Student: The target is the BTB domain of human Kelch-like protein 17.

Target sequence: CDIVLHVAAKEIRAHKVVLASCSPYFHAMFTNEMSESRQTHVTLHDIDPQALDQLVQFAYTAEIVVGE

Starting binder: SRIKLTKYKDSGLRMIREVFQVADDNRGLSVKEQIAAVKAEADAETDAIVKMAGDSKKDIANIRVLGRLVRKVTIQMIRANQ

In silico complex, binder last:
Amino acid sequence: CDIVLHVAAKEIRAHKVVLASCSPYFHAMFTNEMSESRQTHVTLHDIDPQALDQLVQFAYTAEIVVGE
Amino acid sequence: SRIKLTKYKDSGLRMIREVFQVADDNRGLSVKEQIAAVKAEADAETDAIVKMAGDSKKDIANIRVLGRLVRKVTIQMIRANQ
Repeated sequence: CDIVLHVAAKEIRAHKVVLASCSPYFHAMFTNEMSESRQTHVTLHDIDPQALDQLVQFAYTAEIVVGE
Repeated sequence: SRIKLTKYKDSGLRMIREVFQVADDNRGLSVKEQIAAVKAEADAETDAIVKMAGDSKKDIANIRVLGRLVRKVTIQMIRANQ
């Protein structure tokens, strides 16, 4: 993994290429000429950490963990 | 429990990409308009994948969970960027 997303108290480890491939939002973040494009840690505010983790998990395995 | 959507992986990934793209394409509009556009796209993409599932009630329910997840996260990112 080459990126860690910090959402509230949760850390979500991922690959930039995976996030960028399914999200133009993350693609723009990682291709920006500003310092964000070189970051290995990104903090996201006001996002449900469990929902984001579920979405990232789906991108990797096509599974969603529910009720845990 | 785990919802397995392996048969719909490519379609699900495409839905994620298209819904986020609608949010990105509409950055110049009001938050309300962006959210409306995202909701419309997420619902349309979900319905398209549901059609692929045919009469499978289990697959339809699982696809709708994914659709709601994509919609929720995208709307949250819109609001967080304001």

All structures and binding effects here are a model's predictions, not measurements.

The first mutant is S1M/R2F/I3L/L5R, along the binder's first strand and loop. S1, I3 and L5 make backbone hydrogen bonds to target V66, I64 and A62, L5 touches target F58, and R2 salt-bridges target E63. Is binding increased, decreased or unchanged?

Tutor: Predicted binding is greatly decreased. Only L3 among the four holds on, against target F58, A62 and E63. Lost strand pairing probably explains the drop.

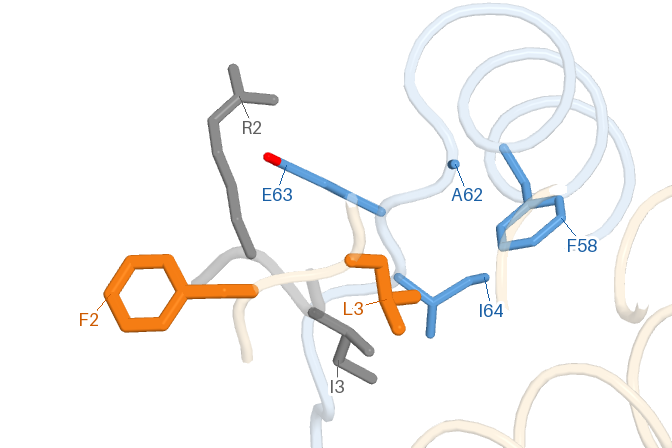
I3L and R2F near target F58, A62, E63 and I64, with the old binder overlaid on the new pose (old side chains gray, new orange, target blue). The close-ups each come from a single predicted structure, whose polar contacts are dashed; the text counts only contacts that most of the models share.

Student: In the starting binder, R2 pairs with target E63, L13 in helix 1 touches target F58 and A59, and V73 in helix 3 meets target A51, L52 and L55. Does R2H/L13A/V73M weaken the interaction?

Tutor: Yes, severely, in the model. H2 hydrogen-bonds to target E63 and M73 adds target I47, but A13 hardly reaches target F58. That lost hydrophobic cover is a plausible cause.

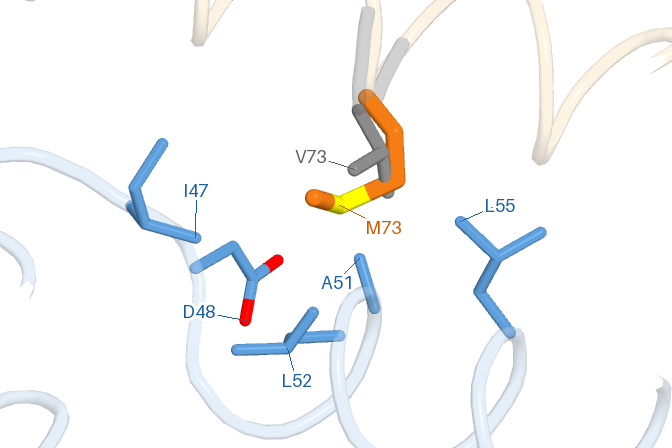
V73M near target I47, A51, L52 and L55.

Student: Binder Q21 touches target P24, while binder K32 and N62 make no lasting contact. Q21E/K32D/N62D would impair recognition. True?

Tutor: Not true; predicted recognition stays steady. E21 still meets target P24 and neither aspartate engages. The start remains the best design so far.

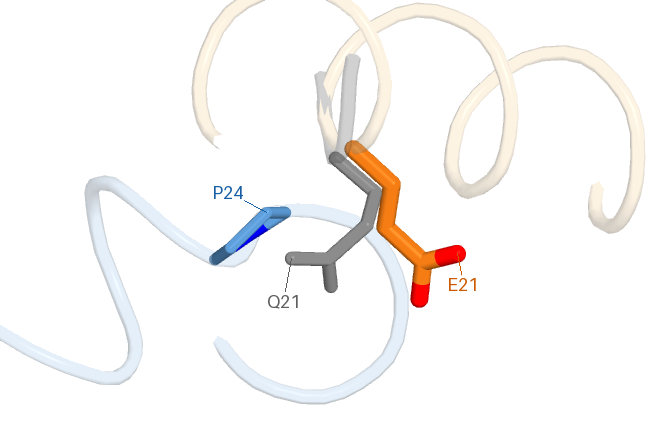
Q21E beside target P24.

Student: In binder helix 3, L66 rests on target F58 and I64, and N81 on target Y25. How would you classify binding with L66P/N81Y?

Tutor: Sharply decreased, by prediction. No reliable pose emerges, so contacts cannot explain it, though proline may disrupt the helix.

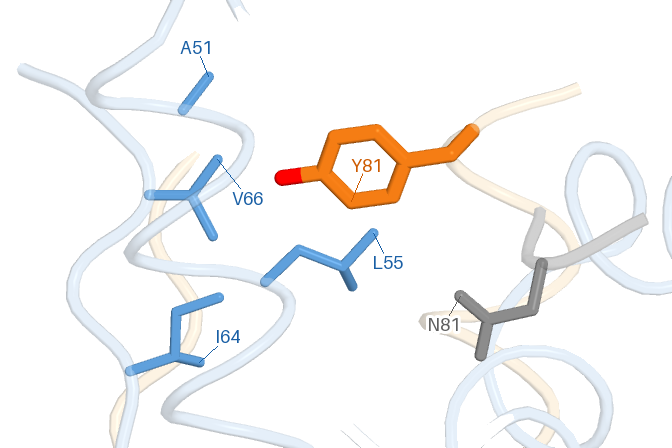
N81Y, with the old binder overlaid on the new pose and target A51, L55, I64 and V66 drawn.

Student: R2I/Q21E/D24Y changes the partners of target E63 and P24, plus binder D24, which sits unengaged in helix 1. Does it weaken the interaction?

Tutor: No, the modelled interaction tightens, making this the best design so far. I2 lies against target E63 without a salt bridge, E21 keeps its contact, and Y24 reaches target P24 and Y25. The added ring packing may be what helps, though it is not isolated.

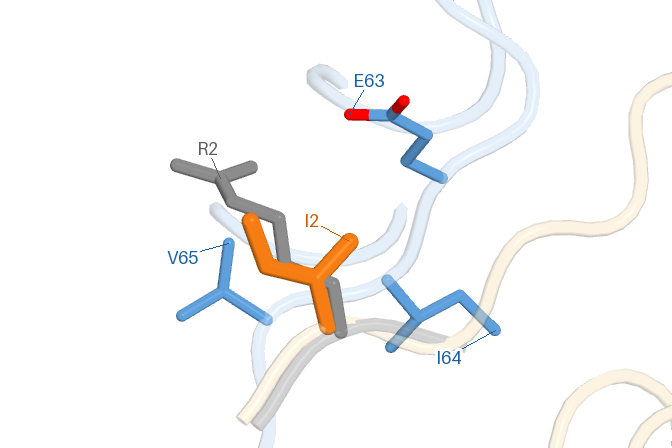
R2I near target E63, I64 and V65.

Student: K9R/Y24L replaces that new tyrosine and binder K9, which bonds to the backbone of target Y60 and touches A62. Is it true that recognition would suffer?

Tutor: No, it is expected to hold steady. R9 adds a backbone bond to target T61, and L24 still covers target P24 and Y25, suggesting that a ring is optional. Neither substitution is kept.

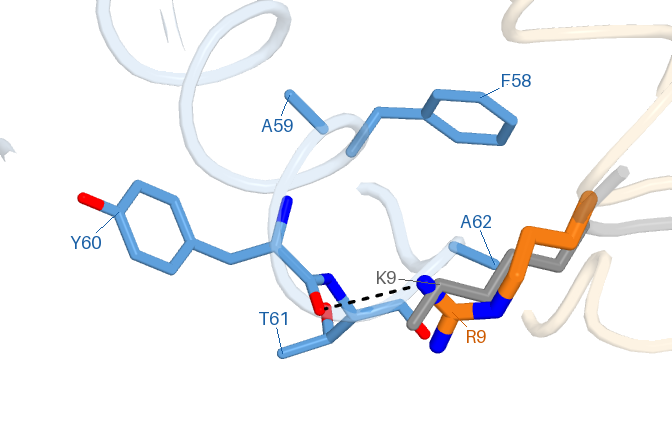
K9R near target Y60, T61 and A62.

Student: Binder T6, in the loop, grazes target T61 and A62. In helix 3, L69 contacts target A51, Q54, L55 and I64, and M77 contacts target Y25 and I47. Classify T6F/L69S/M77F.

Tutor: Computed binding is unchanged, and the mutant is set aside. F6 touches target A62 and F77 adds target F26, while S69 has only a hydrogen bond to target Q54 and binder I16 loses its contacts. Gains and losses may cancel.

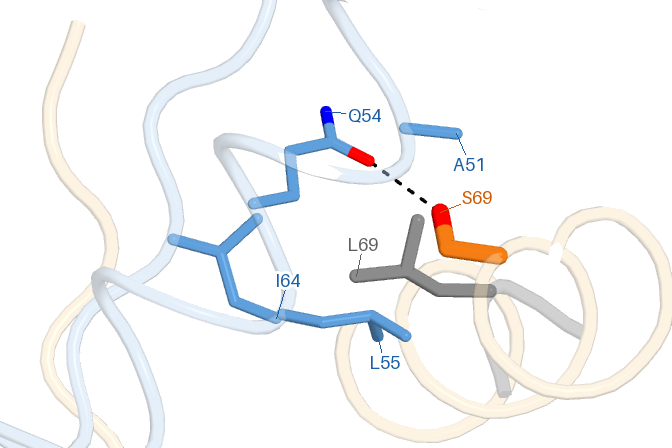
L69S near target A51, Q54, L55 and I64.

Student: Binder K4 touches target E63, E18 has no partner, F20 spans target S23, P24, Y25 and L55, and I78 brushes target Y25. Does K4N/E18R/F20M/I78V weaken the interaction?

Tutor: No, it is predicted to tighten, and this becomes the best design so far. M20 touches only target S23 and P24, and the other three make little or no contact. However, binder R17 regains target C22, and M77 regains target F26. Perhaps flexible methionine lets the helices settle better.

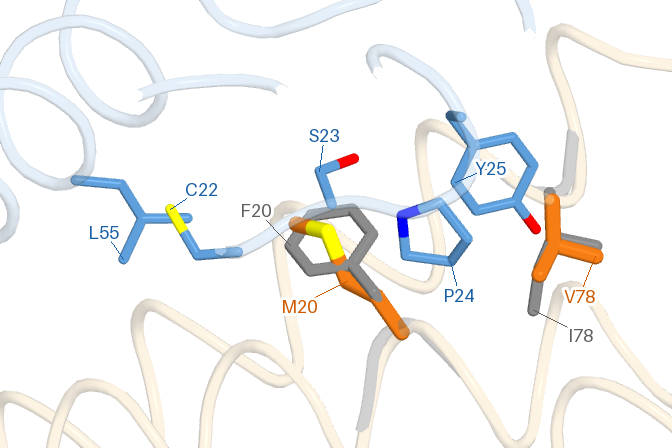
F20M and I78V near target S23, P24, Y25 and L55.

Student: Binder G12 skims target F58, R17 meets target C22, and M77 sits against target Y25, F26 and I47. G12V/R17L/M77A would impair recognition. True?

Tutor: True, predicted recognition is badly impaired, with no dependable pose to inspect. Alanine may leave the hydrophobic patch uncovered, but either other substitution could contribute.

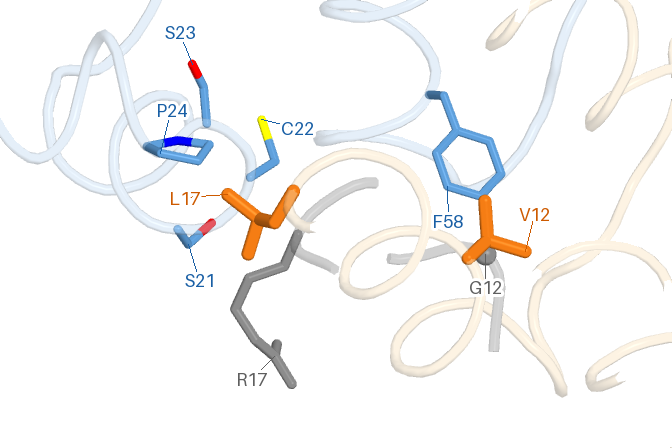
R17L and G12V near target S21, C22, P24 and F58.

Student: Binder N4 only grazes target A62 and E63, and K57 in helix 3 has no steady partner. Does binding rise, fall or hold with N4K/K57V?

Tutor: It holds in the model, so neither is carried forward. K4 touches target E63 again and V57 stays unengaged, suggesting that these side chains matter little.

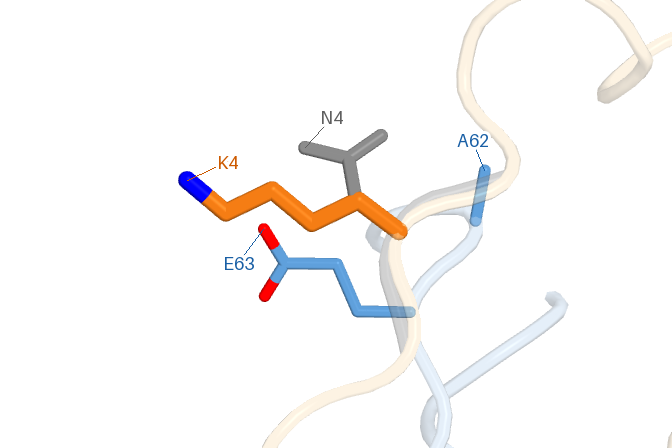
N4K beside target A62 and E63.

Student: Binder K72 salt-bridges target D48 and touches A51, while V73 lies against target A51, L52 and L55. Does K72W/V73Y weaken the interaction?

Tutor: No, the computed interaction is essentially unaffected. W72 hydrogen-bonds to target D48, and Y73 extends to target I47. There seems to be room for bulk but no net reward, and neither is kept.

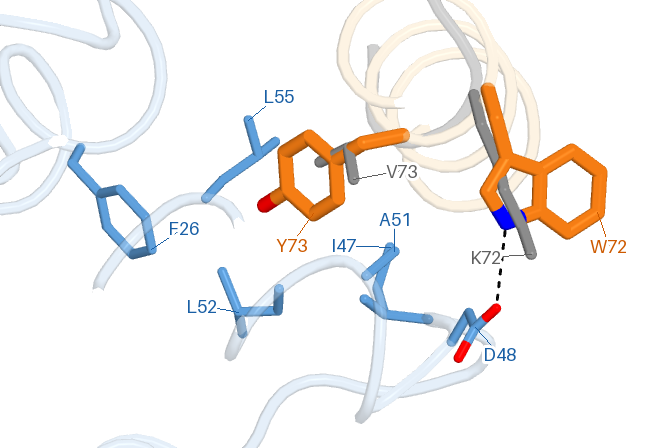
V73Y and K72W near target I47, D48, A51, L52 and L55.

Student: In binder helix 1, M20 touches target S23 and P24, E21 touches target P24, and A23 touches target Y25. Would M20I/E21V/A23F impair recognition?

Tutor: Yes, greatly, according to the prediction. I20 and V21 keep those contacts, but F23 disengages and binder Y24 loses target P24 and A28. Phenylalanine may not fit, and two beta-branched residues may strain the helix.

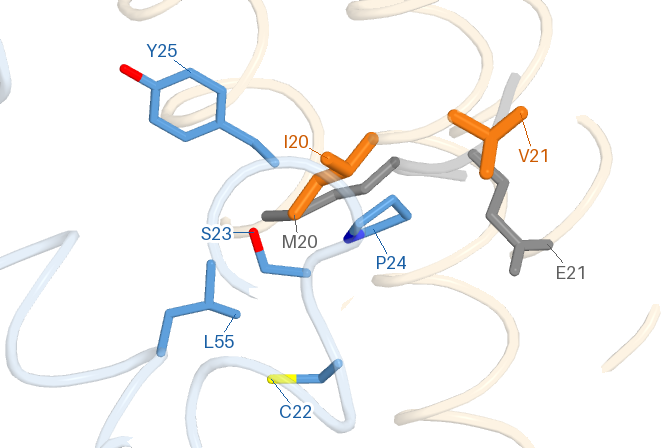
M20I and E21V near target S23, P24 and Y25.

Student: Binder S1 and K9 hydrogen-bond to the target backbone at V66 and Y60, K72 pairs with target D48, and V78 brushes target Y25. Classify S1W/K9M/K72R/V78I.

Tutor: Predicted binding is decreased. W1 keeps the strand pairing and M9 rests on target T61 and A62, but both side-chain hydrogen bonds vanish. R72 loses the salt bridge, while I78 remains marginal. The polar losses probably add up.

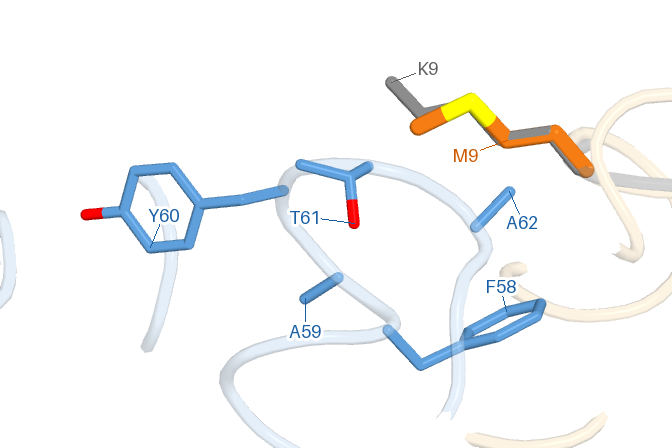
K9M near target Y60, T61 and A62.

Student: Binder I3 pairs with target I64 and touches V66, G12 skims target F58, and L69 contacts target A51, Q54, L55 and I64. Does I3H/G12M/L69F weaken the interaction?

Tutor: Yes, the model has it weakening. H3 keeps its contacts and M12 reaches target F58, but F69 loses target I64, and binder K9 loses its bond to target Y60. Extra bulk may shift the helices.

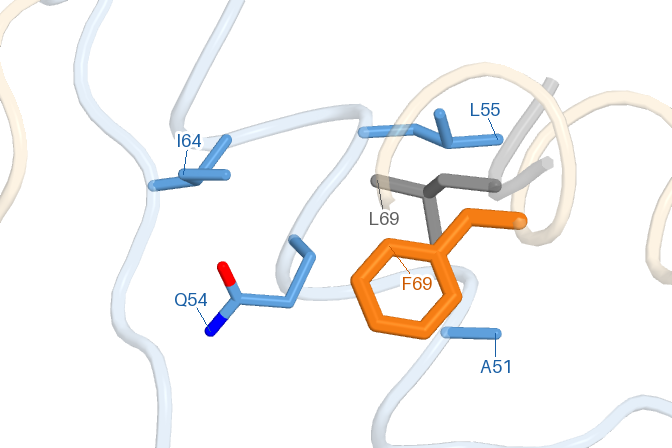
L69F near target A51, Q54, L55 and I64.

Student: Binder K39, in helix 2, makes no lasting contact, and M77 meets target Y25, F26 and I47. K39R/M77F would impair recognition. True?

Tutor: Not true; predicted recognition improves slightly, making this the best design so far. R39 stays unengaged, and F77 touches the same three residues. Its ring may suit this aromatic patch, although such a small benefit could be masked in T6F/L69S/M77F.

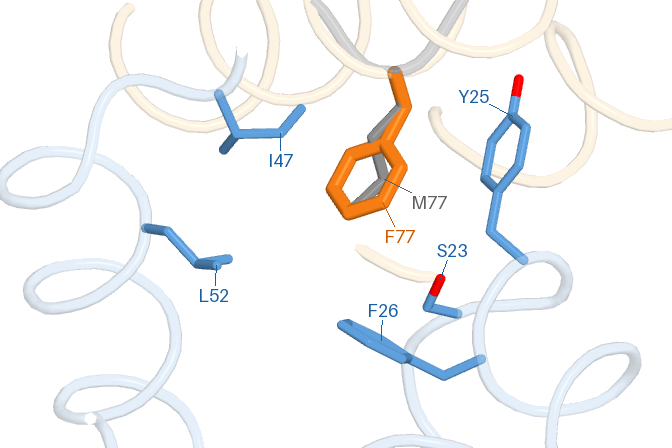
M77F near target Y25, F26 and I47.

Student: Binder I2 touches target E63, M20 meets target S23 and P24, Y24 covers target P24, Y25 and A28, and V78 grazes target Y25. Is binding increased, decreased or unchanged with I2R/M20F/Y24H/V78I?

Tutor: Decreased, in the prediction. R2 restores its salt bridge, F20 adds target Y25 and L55, and I78 changes little. Meanwhile H24 loses target A28, and binder K9, L69 and N81 each lose a contact, so the local gains may cost overall fit.

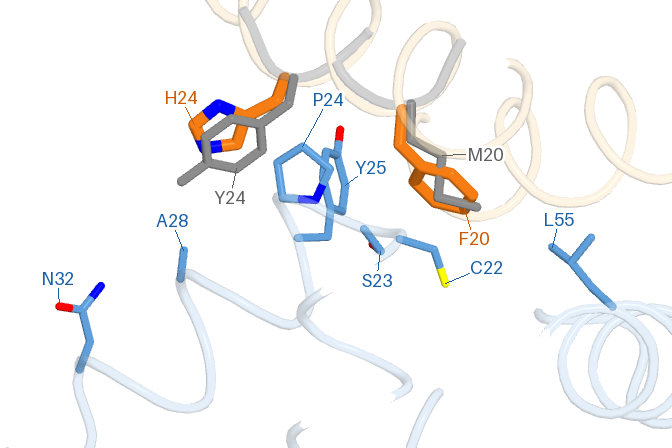
M20F and Y24H near target S23, P24, Y25, A28 and L55.

Student: Which design is best overall?

Tutor: The one carrying R2I/K4N/E18R/F20M/Q21E/D24Y/K39R/M77F/I78V. It is predicted to bind far better than the start, with a confidently modelled interface.

Its sequence: SIINLTKYKDSGLRMIRRVMEVAYDNRGLSVKEQIAAVRAEADAETDAIVKMAGDSKKDIANIRVLGRLVRKVTIQFVRANQ

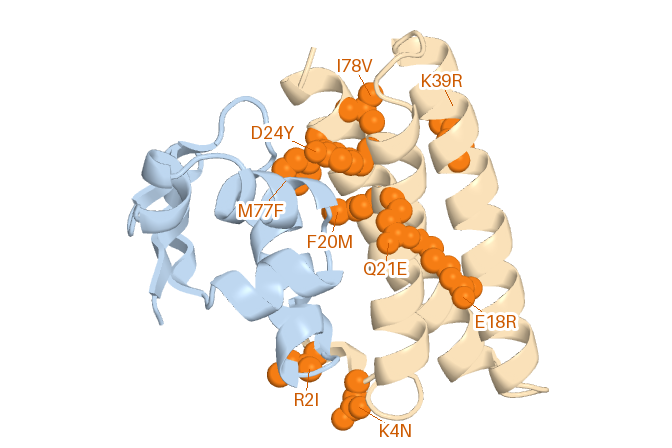
The whole final complex, with the target pale blue, the binder pale orange and side chains that differ from the start as orange spheres.

Student: What does this target want from a binder?

Tutor: The predictions favor backbone pairing from binder positions 1, 3 and 5 to target V66, I64 and A62. Beside it, hydrophobic binder residues L5, L13, I16, L66, L69 and V73 cover the surface around target L55 and F58.

Near target P24, Y25 and F26, they favor flexible methionine at binder position 20, small alanine at 23, tyrosine or leucine at 24, and phenylalanine or methionine at 77. Polar anchors complete the interface: lysine or arginine at 9 for the backbone of target Y60, and hydrogen-bond donors at 72 and 76 that reach target D48.

Because the substitutions come in groups, individual preferences are inferences. Still, the predictions argue against disrupting the strand pairing, putting proline in helix 3, shrinking binder positions 13 or 77 to alanine, crowding 12 or 23, and removing several polar anchors together.